# Fitting a minibinder to a charged rhodanese surface

A surface that mixes arginines and glutamates with a small uncharged patch poses an awkward chemical problem: a side chain attracted to one residue may be repelled by its neighbor, and burying any charge means stripping away water. Here that surface belongs to a rhodanese domain-containing protein from Neopterygii, and the binder is a helical miniprotein of 65 residues.

Target sequence: MASSDKEISYSDLKALLAKGSGLVVDVRSKEEVDRGRIPGSIHIPVENVESDMSLDTSEFQSKFGVVKPSLDSSELVFHCQVGRRGAVATEKARGLGFKNARNYAGGYREWSEKGACPSGWGRCSTRPPG

Starting binder: QELNEIEMWLRYGMIESAEDMFEIMRGRRLSGAQRRRWNRLYRIFIPKRRVYKRRKARKKFLQNQ

Structure prediction before any mutation:
């Protein structure tokens, strides 16, 4: 088992998104998000995580259009491009009381790479045509 | 591999992605050649980060008008 209690794998993130009950927060810059994002994620740049996650339930709903997760939620996930800012965001959220917040450490780098190879074969970049 | 990604991100202006990878790699054991390339790319990154931060601060100032 390679995952930690502070991280979520690609497979588990896909399952969480399919459920539709969790919250995935992209903490990248606007410029990065404009180049592509995980469907269903909301955008809170890492510098705003502490303030935005401190909003009360009605303010959060008004600003982001989604229900603010409870402090004990196991379905709150932060991610960035390659994992570093996502880890920072996760620690900020845990410091606010979101004790089960997790980082998708693979980030958009992994998400986009695995989405580009949706088949079960797993070697798209090394398989010759024909 | 990560150094090739940094170079690409610097070319495309993805400064925060490049910064993250520089910091991740700073703590790694790298070969001498890898560390030299890391250092060369870092020198390119510094002025680009300065421009990026200036632009970001200007946008924030204009939003607060």
């Amino acid at each position: 088992m390679a995952s930690s209690d502070k991280e979520i794998s690609y497979s588990d993130l896909k399952a969480l998104l399919a459920k539709g009950s969790g919250l995935v927060v992209d903490v990248r810059s606007k410029e990065e998000v404009d180049r592509g994002r995980i469907p269903g994620s909301i955008h809170i740049p890492v510098e705003n995580v502490e303030s935005d996650m401190s909003l009360d339930t009605s303010e959060f709903q008004s600003k982001f259009g989604v229900v603010k997760p409870s402090l004990d939620s196991s379905e709150l996930v932060f991610h960035c491009q390659v994992g570093r800012r996502g880890a920072v965001a996760t620690e900020k959220a845990r410091g606010l009381g979101f004790k089960n917040a997790r980082n998708y450490a693979g980030g958009y780098r992994e998400w986009s790479e695995k989405g580009a190879c949706p088949s079960g074969w797993g070697r798209c970049s090394t398989r010759p045509p024909g | 591999q990560e150094l090739n990604e940094i170079e690409m991100w610097l070319r495309y202006g993805m400064i925060e992605s490049a910064e993250d990878m520089f910091e991740i790699m700073r703590g790694r054991r790298l070969s001498g050649a890898q560390r030299r390339r890391w250092n060369r790319l870092y020198r390119i990154f510094i002025p680009k980060r300065r421009v990026y931060k200036r632009r970001k601060a200007r946008k924030k100032f204009l939003q607060n008008q």

All structures and binding effects described here are computed, not measured. Each step mutates the parent, meaning the best design so far, and is compared with it.

## Helix 1 and the target's arginines

What does E5W/W9L do in the binder's first helix? Predicted affinity falls sharply. In the parent, Glu5 packs against the target's Arg109 and forms a salt bridge with it, while Trp9 rests on the target's Gln81 and Val82. The variant cannot be placed reliably. Losing the charge, the broad ring at position 9, or both could be responsible.

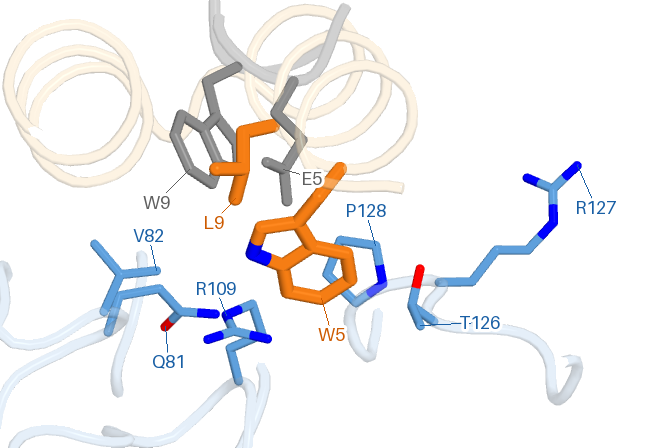
E5W/W9L is shown near target Gln81, Val82 and Arg109, with old side chains gray, new ones orange and target residues blue. The close-ups each come from a single predicted structure, whose polar contacts are dashed; the text follows the consensus of the predictions, so the two can differ.

How does E5K fare alone? It is disfavored by the calculation. Lysine replaces the acid that pairs with the target's Arg109, and no dependable pose emerges. Attraction has probably turned into repulsion.

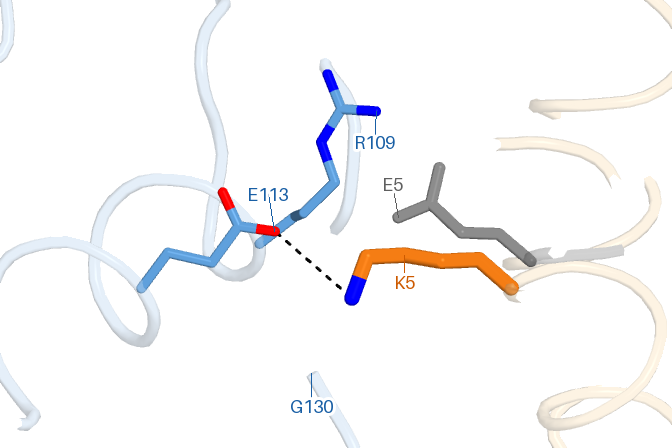
E5K is shown with target Arg109 and Glu113.

What follows from E5D/D20K, spanning helices 1 and 2? Predicted affinity is far lower. The parent's Asp20 lies against the target's Arg84 and Arg85, forming salt bridges with both. Lysine there would bring like charges together, whereas E5D only shortens an acid. That makes D20K the likelier cause, but the pair is not separated and its pose is uncertain.

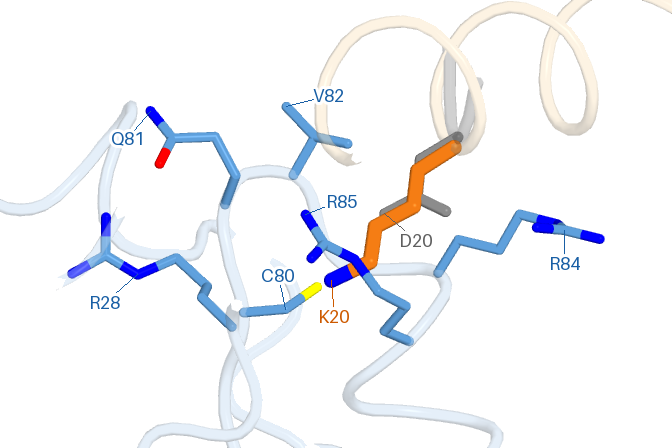
D20K is laid onto the parent's pose near target Arg84 and Arg85.

## Helix 3 and the central patch

How does the design respond to Y52F/R55E in helix 3? Its predicted affinity falls. Binder Tyr52 only grazes the target's Ser29 and Glu31, and binder Arg55 has no lasting partner. The variant lacks a clear pose, and these sparse contacts do not explain the loss.

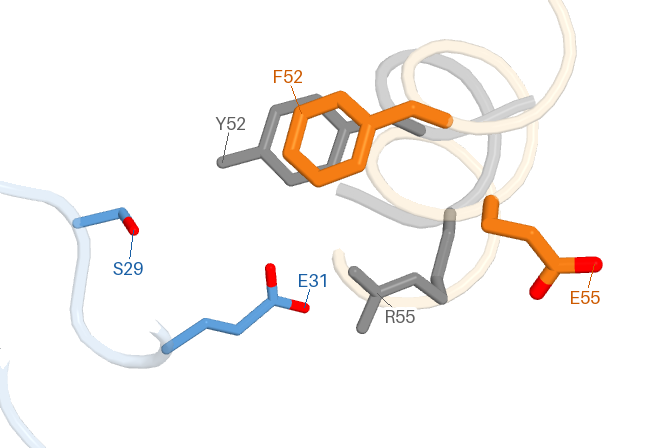
Y52F/R55E appears beside target Ser29 and Glu31.

What is the effect of E16D in helix 2? The calculation disfavors it. The parent's Glu16 forms a salt bridge with the target's Arg85 despite lying near the target's Glu32. Aspartate keeps the charge but is one methylene shorter, so reach may matter, though the new geometry is unresolved.

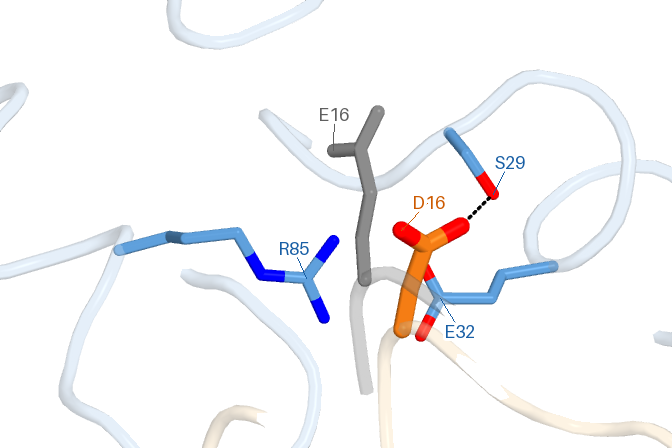
E16D is drawn with target Ser29, Glu32 and Arg85.

What happens with W9V in helix 1? Predicted affinity is lower, and the binder has no well-defined placement. Valine is hydrophobic but probably too small to cover the target's Gln81 and Val82 as the tryptophan ring does.

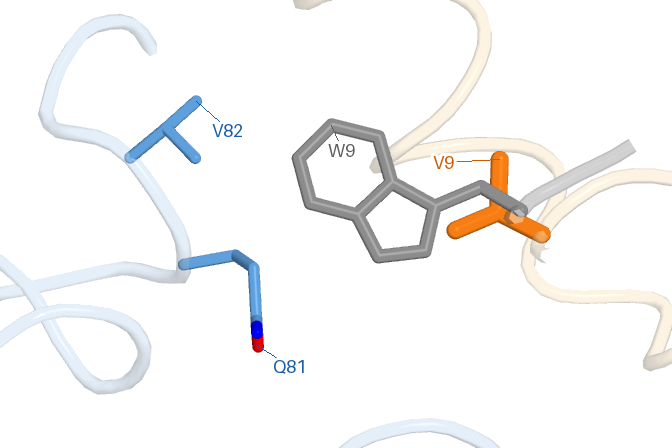
W9V is shown against target Gln81 and Val82.

How does E16H compare with the parent? It is strongly disfavored by the calculation. Histidine is mostly neutral and would not be expected to preserve the salt bridge to the target's Arg85. No trustworthy pose shows what it does instead.

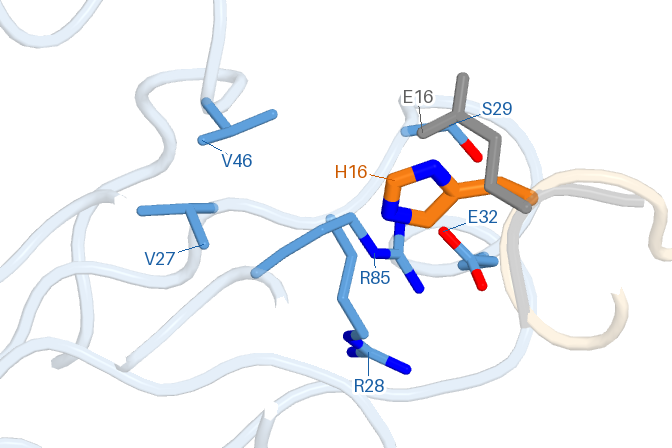
E16H is laid onto the parent's pose near target Glu32 and Arg85.

And W9I? Predicted affinity falls steeply, leaving the binding geometry uncertain. Like valine, isoleucine is branched and offers no flat face to the target's Gln81 and Val82, a plausible reason for both losses. The contacts do not explain why its penalty is larger.

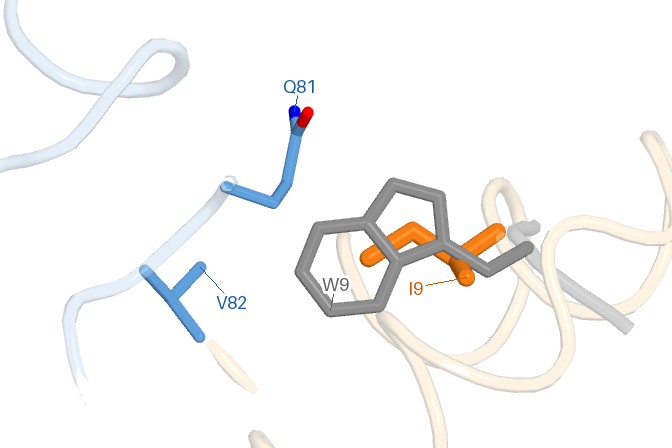
W9I appears with target Gln81 and Val82.

What comes of E16Y/K59R, in helices 2 and 3? Predicted affinity is much lower. Tyrosine removes the acid facing the target's Arg85, while arginine keeps the positive charge that pairs binder Lys59 with the target's Glu31. The other mutations at position 16 cast suspicion on tyrosine, but this variant neither isolates it nor yields a reliable pose.

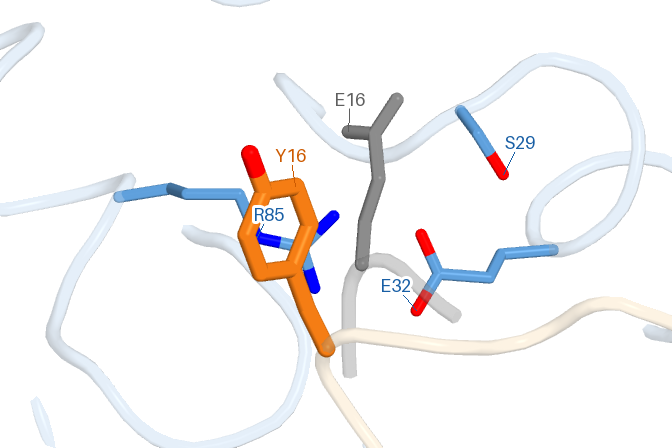
E16Y is shown among target Ser29, Glu32 and Arg85.

What does K59N do by itself? Predicted affinity is essentially unchanged. The salt bridge to the target's Glu31 disappears and asparagine finds no stable partner, suggesting that this bridge adds little. The starting design remains the parent.

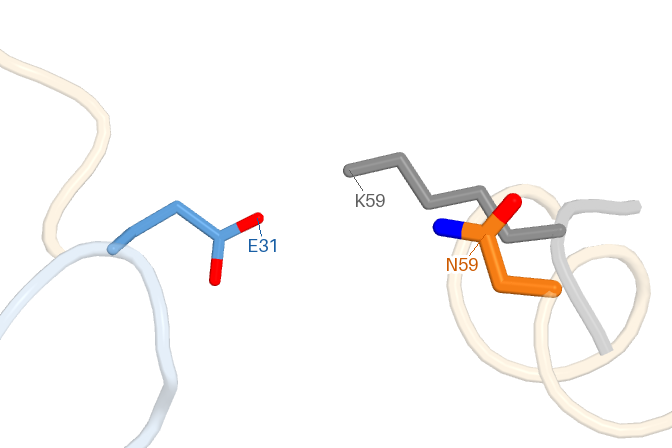
K59N is drawn beside target Glu31.

## Around the target's Glu32 and Arg35

How does Y12E fare in helix 1? Predicted affinity rises, and this variant becomes the parent. Binder Tyr12 packs against the target's Arg35, whereas glutamate forms a salt bridge with it. Charge pairing appears to suit this arginine better than aromatic packing. Elsewhere, binder Glu5 loses its packing against the target's Arg109 but keeps the salt bridge.

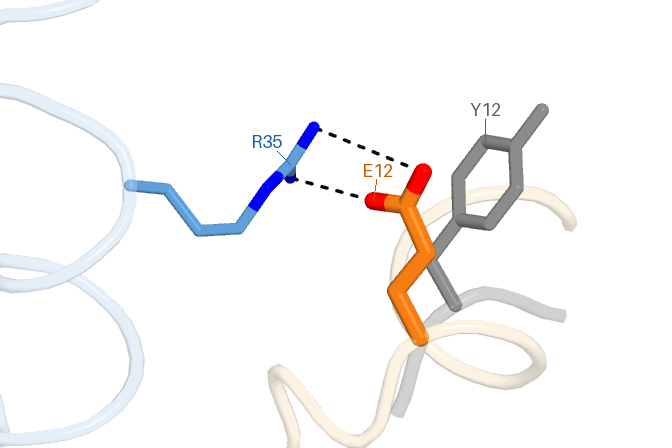
Y12E is shown with target Arg35.

What follows from S17K in helix 2? The calculation disfavors it heavily. The parent's Ser17 hydrogen-bonds to the target's Glu32 through both backbone and side chain, and nestles against the target's Gln81. Lysine could in principle pair with that glutamate, but the variant has no settled pose. A long side chain probably cannot fit where the small hydroxyl sits.

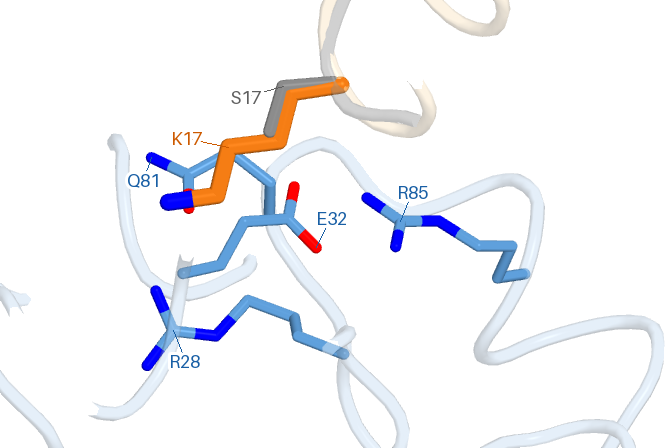
S17K is laid onto the parent's pose near target Glu32, Gln81 and Arg85.

## The arginine contacts and their surroundings

What is the effect of E5D/F22L, in helices 1 and 2? The pair is favored by the calculation and is carried forward. Binder Asp5 retains the salt bridge to the target's Arg109, while neither phenylalanine nor leucine at binder position 22 touches the target consistently. The contacts leave the gain unexplained, and neither mutation can take sole credit.

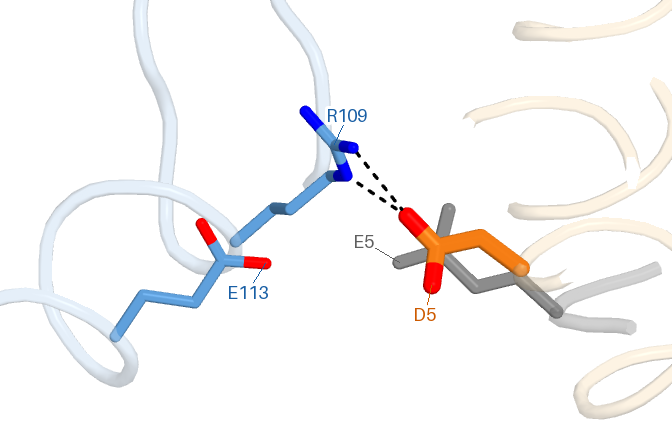
E5D appears with target Arg109 and Glu113.

How does Q1S, at the binder's N-terminus, compare? Predicted affinity is higher, so serine joins the parent. Both the old and new residues merely brush the target's Arg109, which gives no clear reason for the preference.

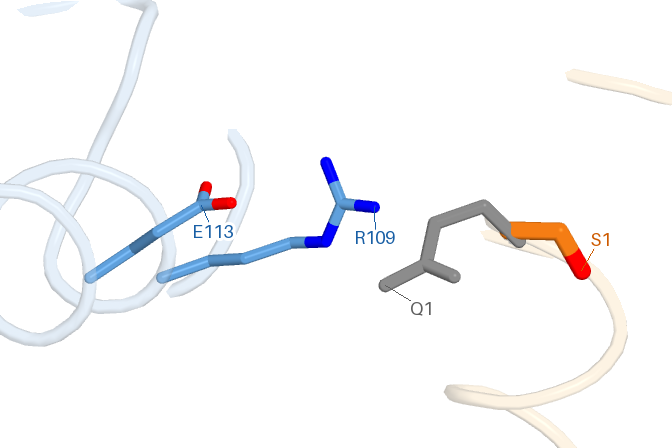
Q1S is drawn near target Arg109 and Glu113.

What happens with E12D/D20R? Predicted affinity falls a long way, and the binder cannot be positioned with confidence. E12D shortens the acid that reaches the target's Arg35, and D20R puts a positive charge where aspartate pairs with the target's Arg84 and Arg85. Repulsion would fit the earlier variant containing D20K too, although neither reversal is tested alone.

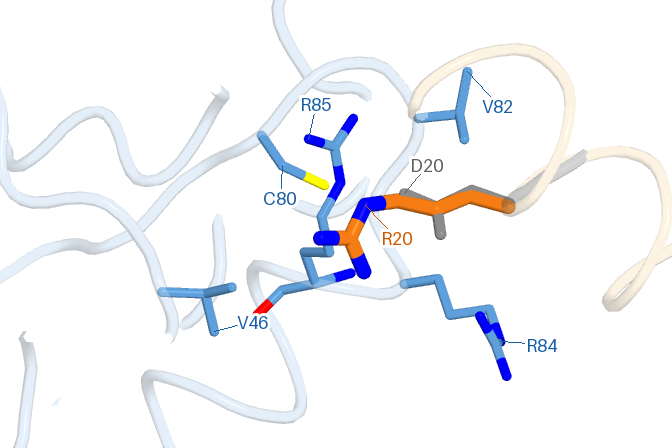
D20R is laid onto the parent's pose near target Val82, Arg84 and Arg85.

What does I46R do in helix 3? Predicted affinity stays about level, and the parent is kept. Neither isoleucine nor arginine makes a persistent contact with the target, which may be why so large a chemical change matters so little.

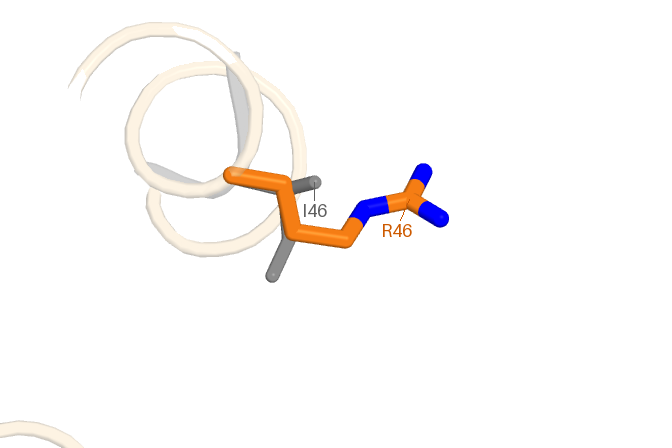
I46R is shown with no target residue close enough to draw.

What comes of E12Y in helix 1? Predicted affinity is lower, so the parent keeps Glu12. Tyrosine packs against the target's Arg35 again, at the expense of the salt bridge. Seeing the same preference in a different background supports the inference that this arginine is better matched by an acid.

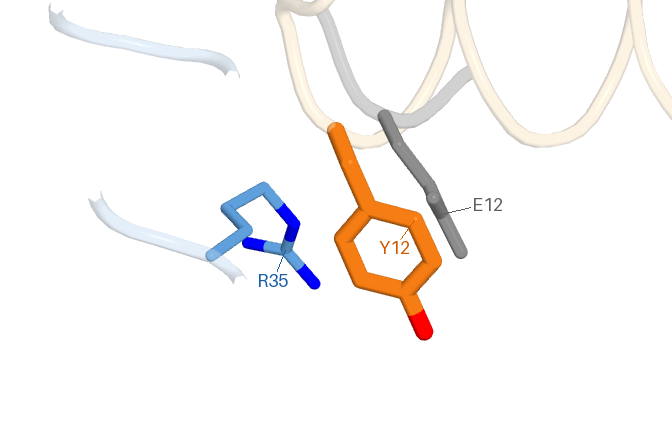
E12Y appears beside target Arg35.

## The whole interface

The best design carries Q1S/E5D/Y12E/F22L. Its predicted affinity is far higher than that of the starting binder, and its interface is modelled with confidence.

Final binder: SELNDIEMWLREGMIESAEDMLEIMRGRRLSGAQRRRWNRLYRIFIPKRRVYKRRKARKKFLQNQ

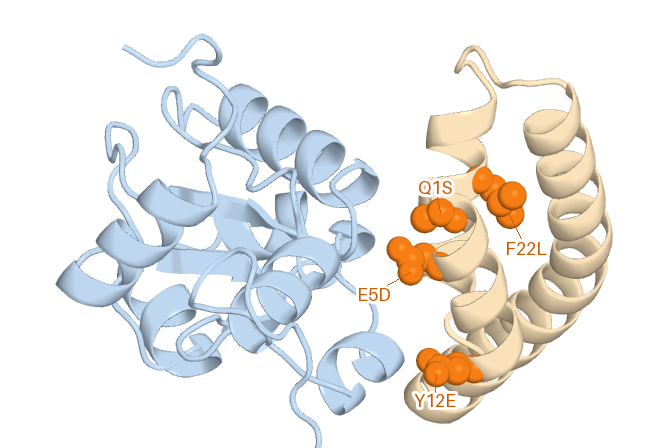
The final complex shows the target in pale blue and the binder in pale orange, with side chains that differ from the start as orange spheres.

The predictions favor a binder that meets this target's arginines with acids from helices 1 and 2. Binder Asp5 pairs with target Arg109, binder Glu12 with target Arg35, binder Glu16 with target Arg85, and binder Asp20 with target Arg84 and Arg85. At position 16, glutamate is preferred even over aspartate.

Among these charges, the calculation favors the broad ring of binder Trp9 over target Gln81 and Val82, and the small, hydrogen-bonding Ser17 beside target Glu32. It also prefers serine to glutamine at the binder's N-terminus. Binder Met14, Met21, Glu23 and Ile24 add packing, and binder Lys56 pairs with target Glu47, though none of these is tested by mutation. Binder positions 46 and 59 appear more tolerant.

The predictions argue against positive charges facing the target's arginines, smaller aliphatic side chains at binder position 9, a shortened or neutral side chain at 16, and a long basic one at 17.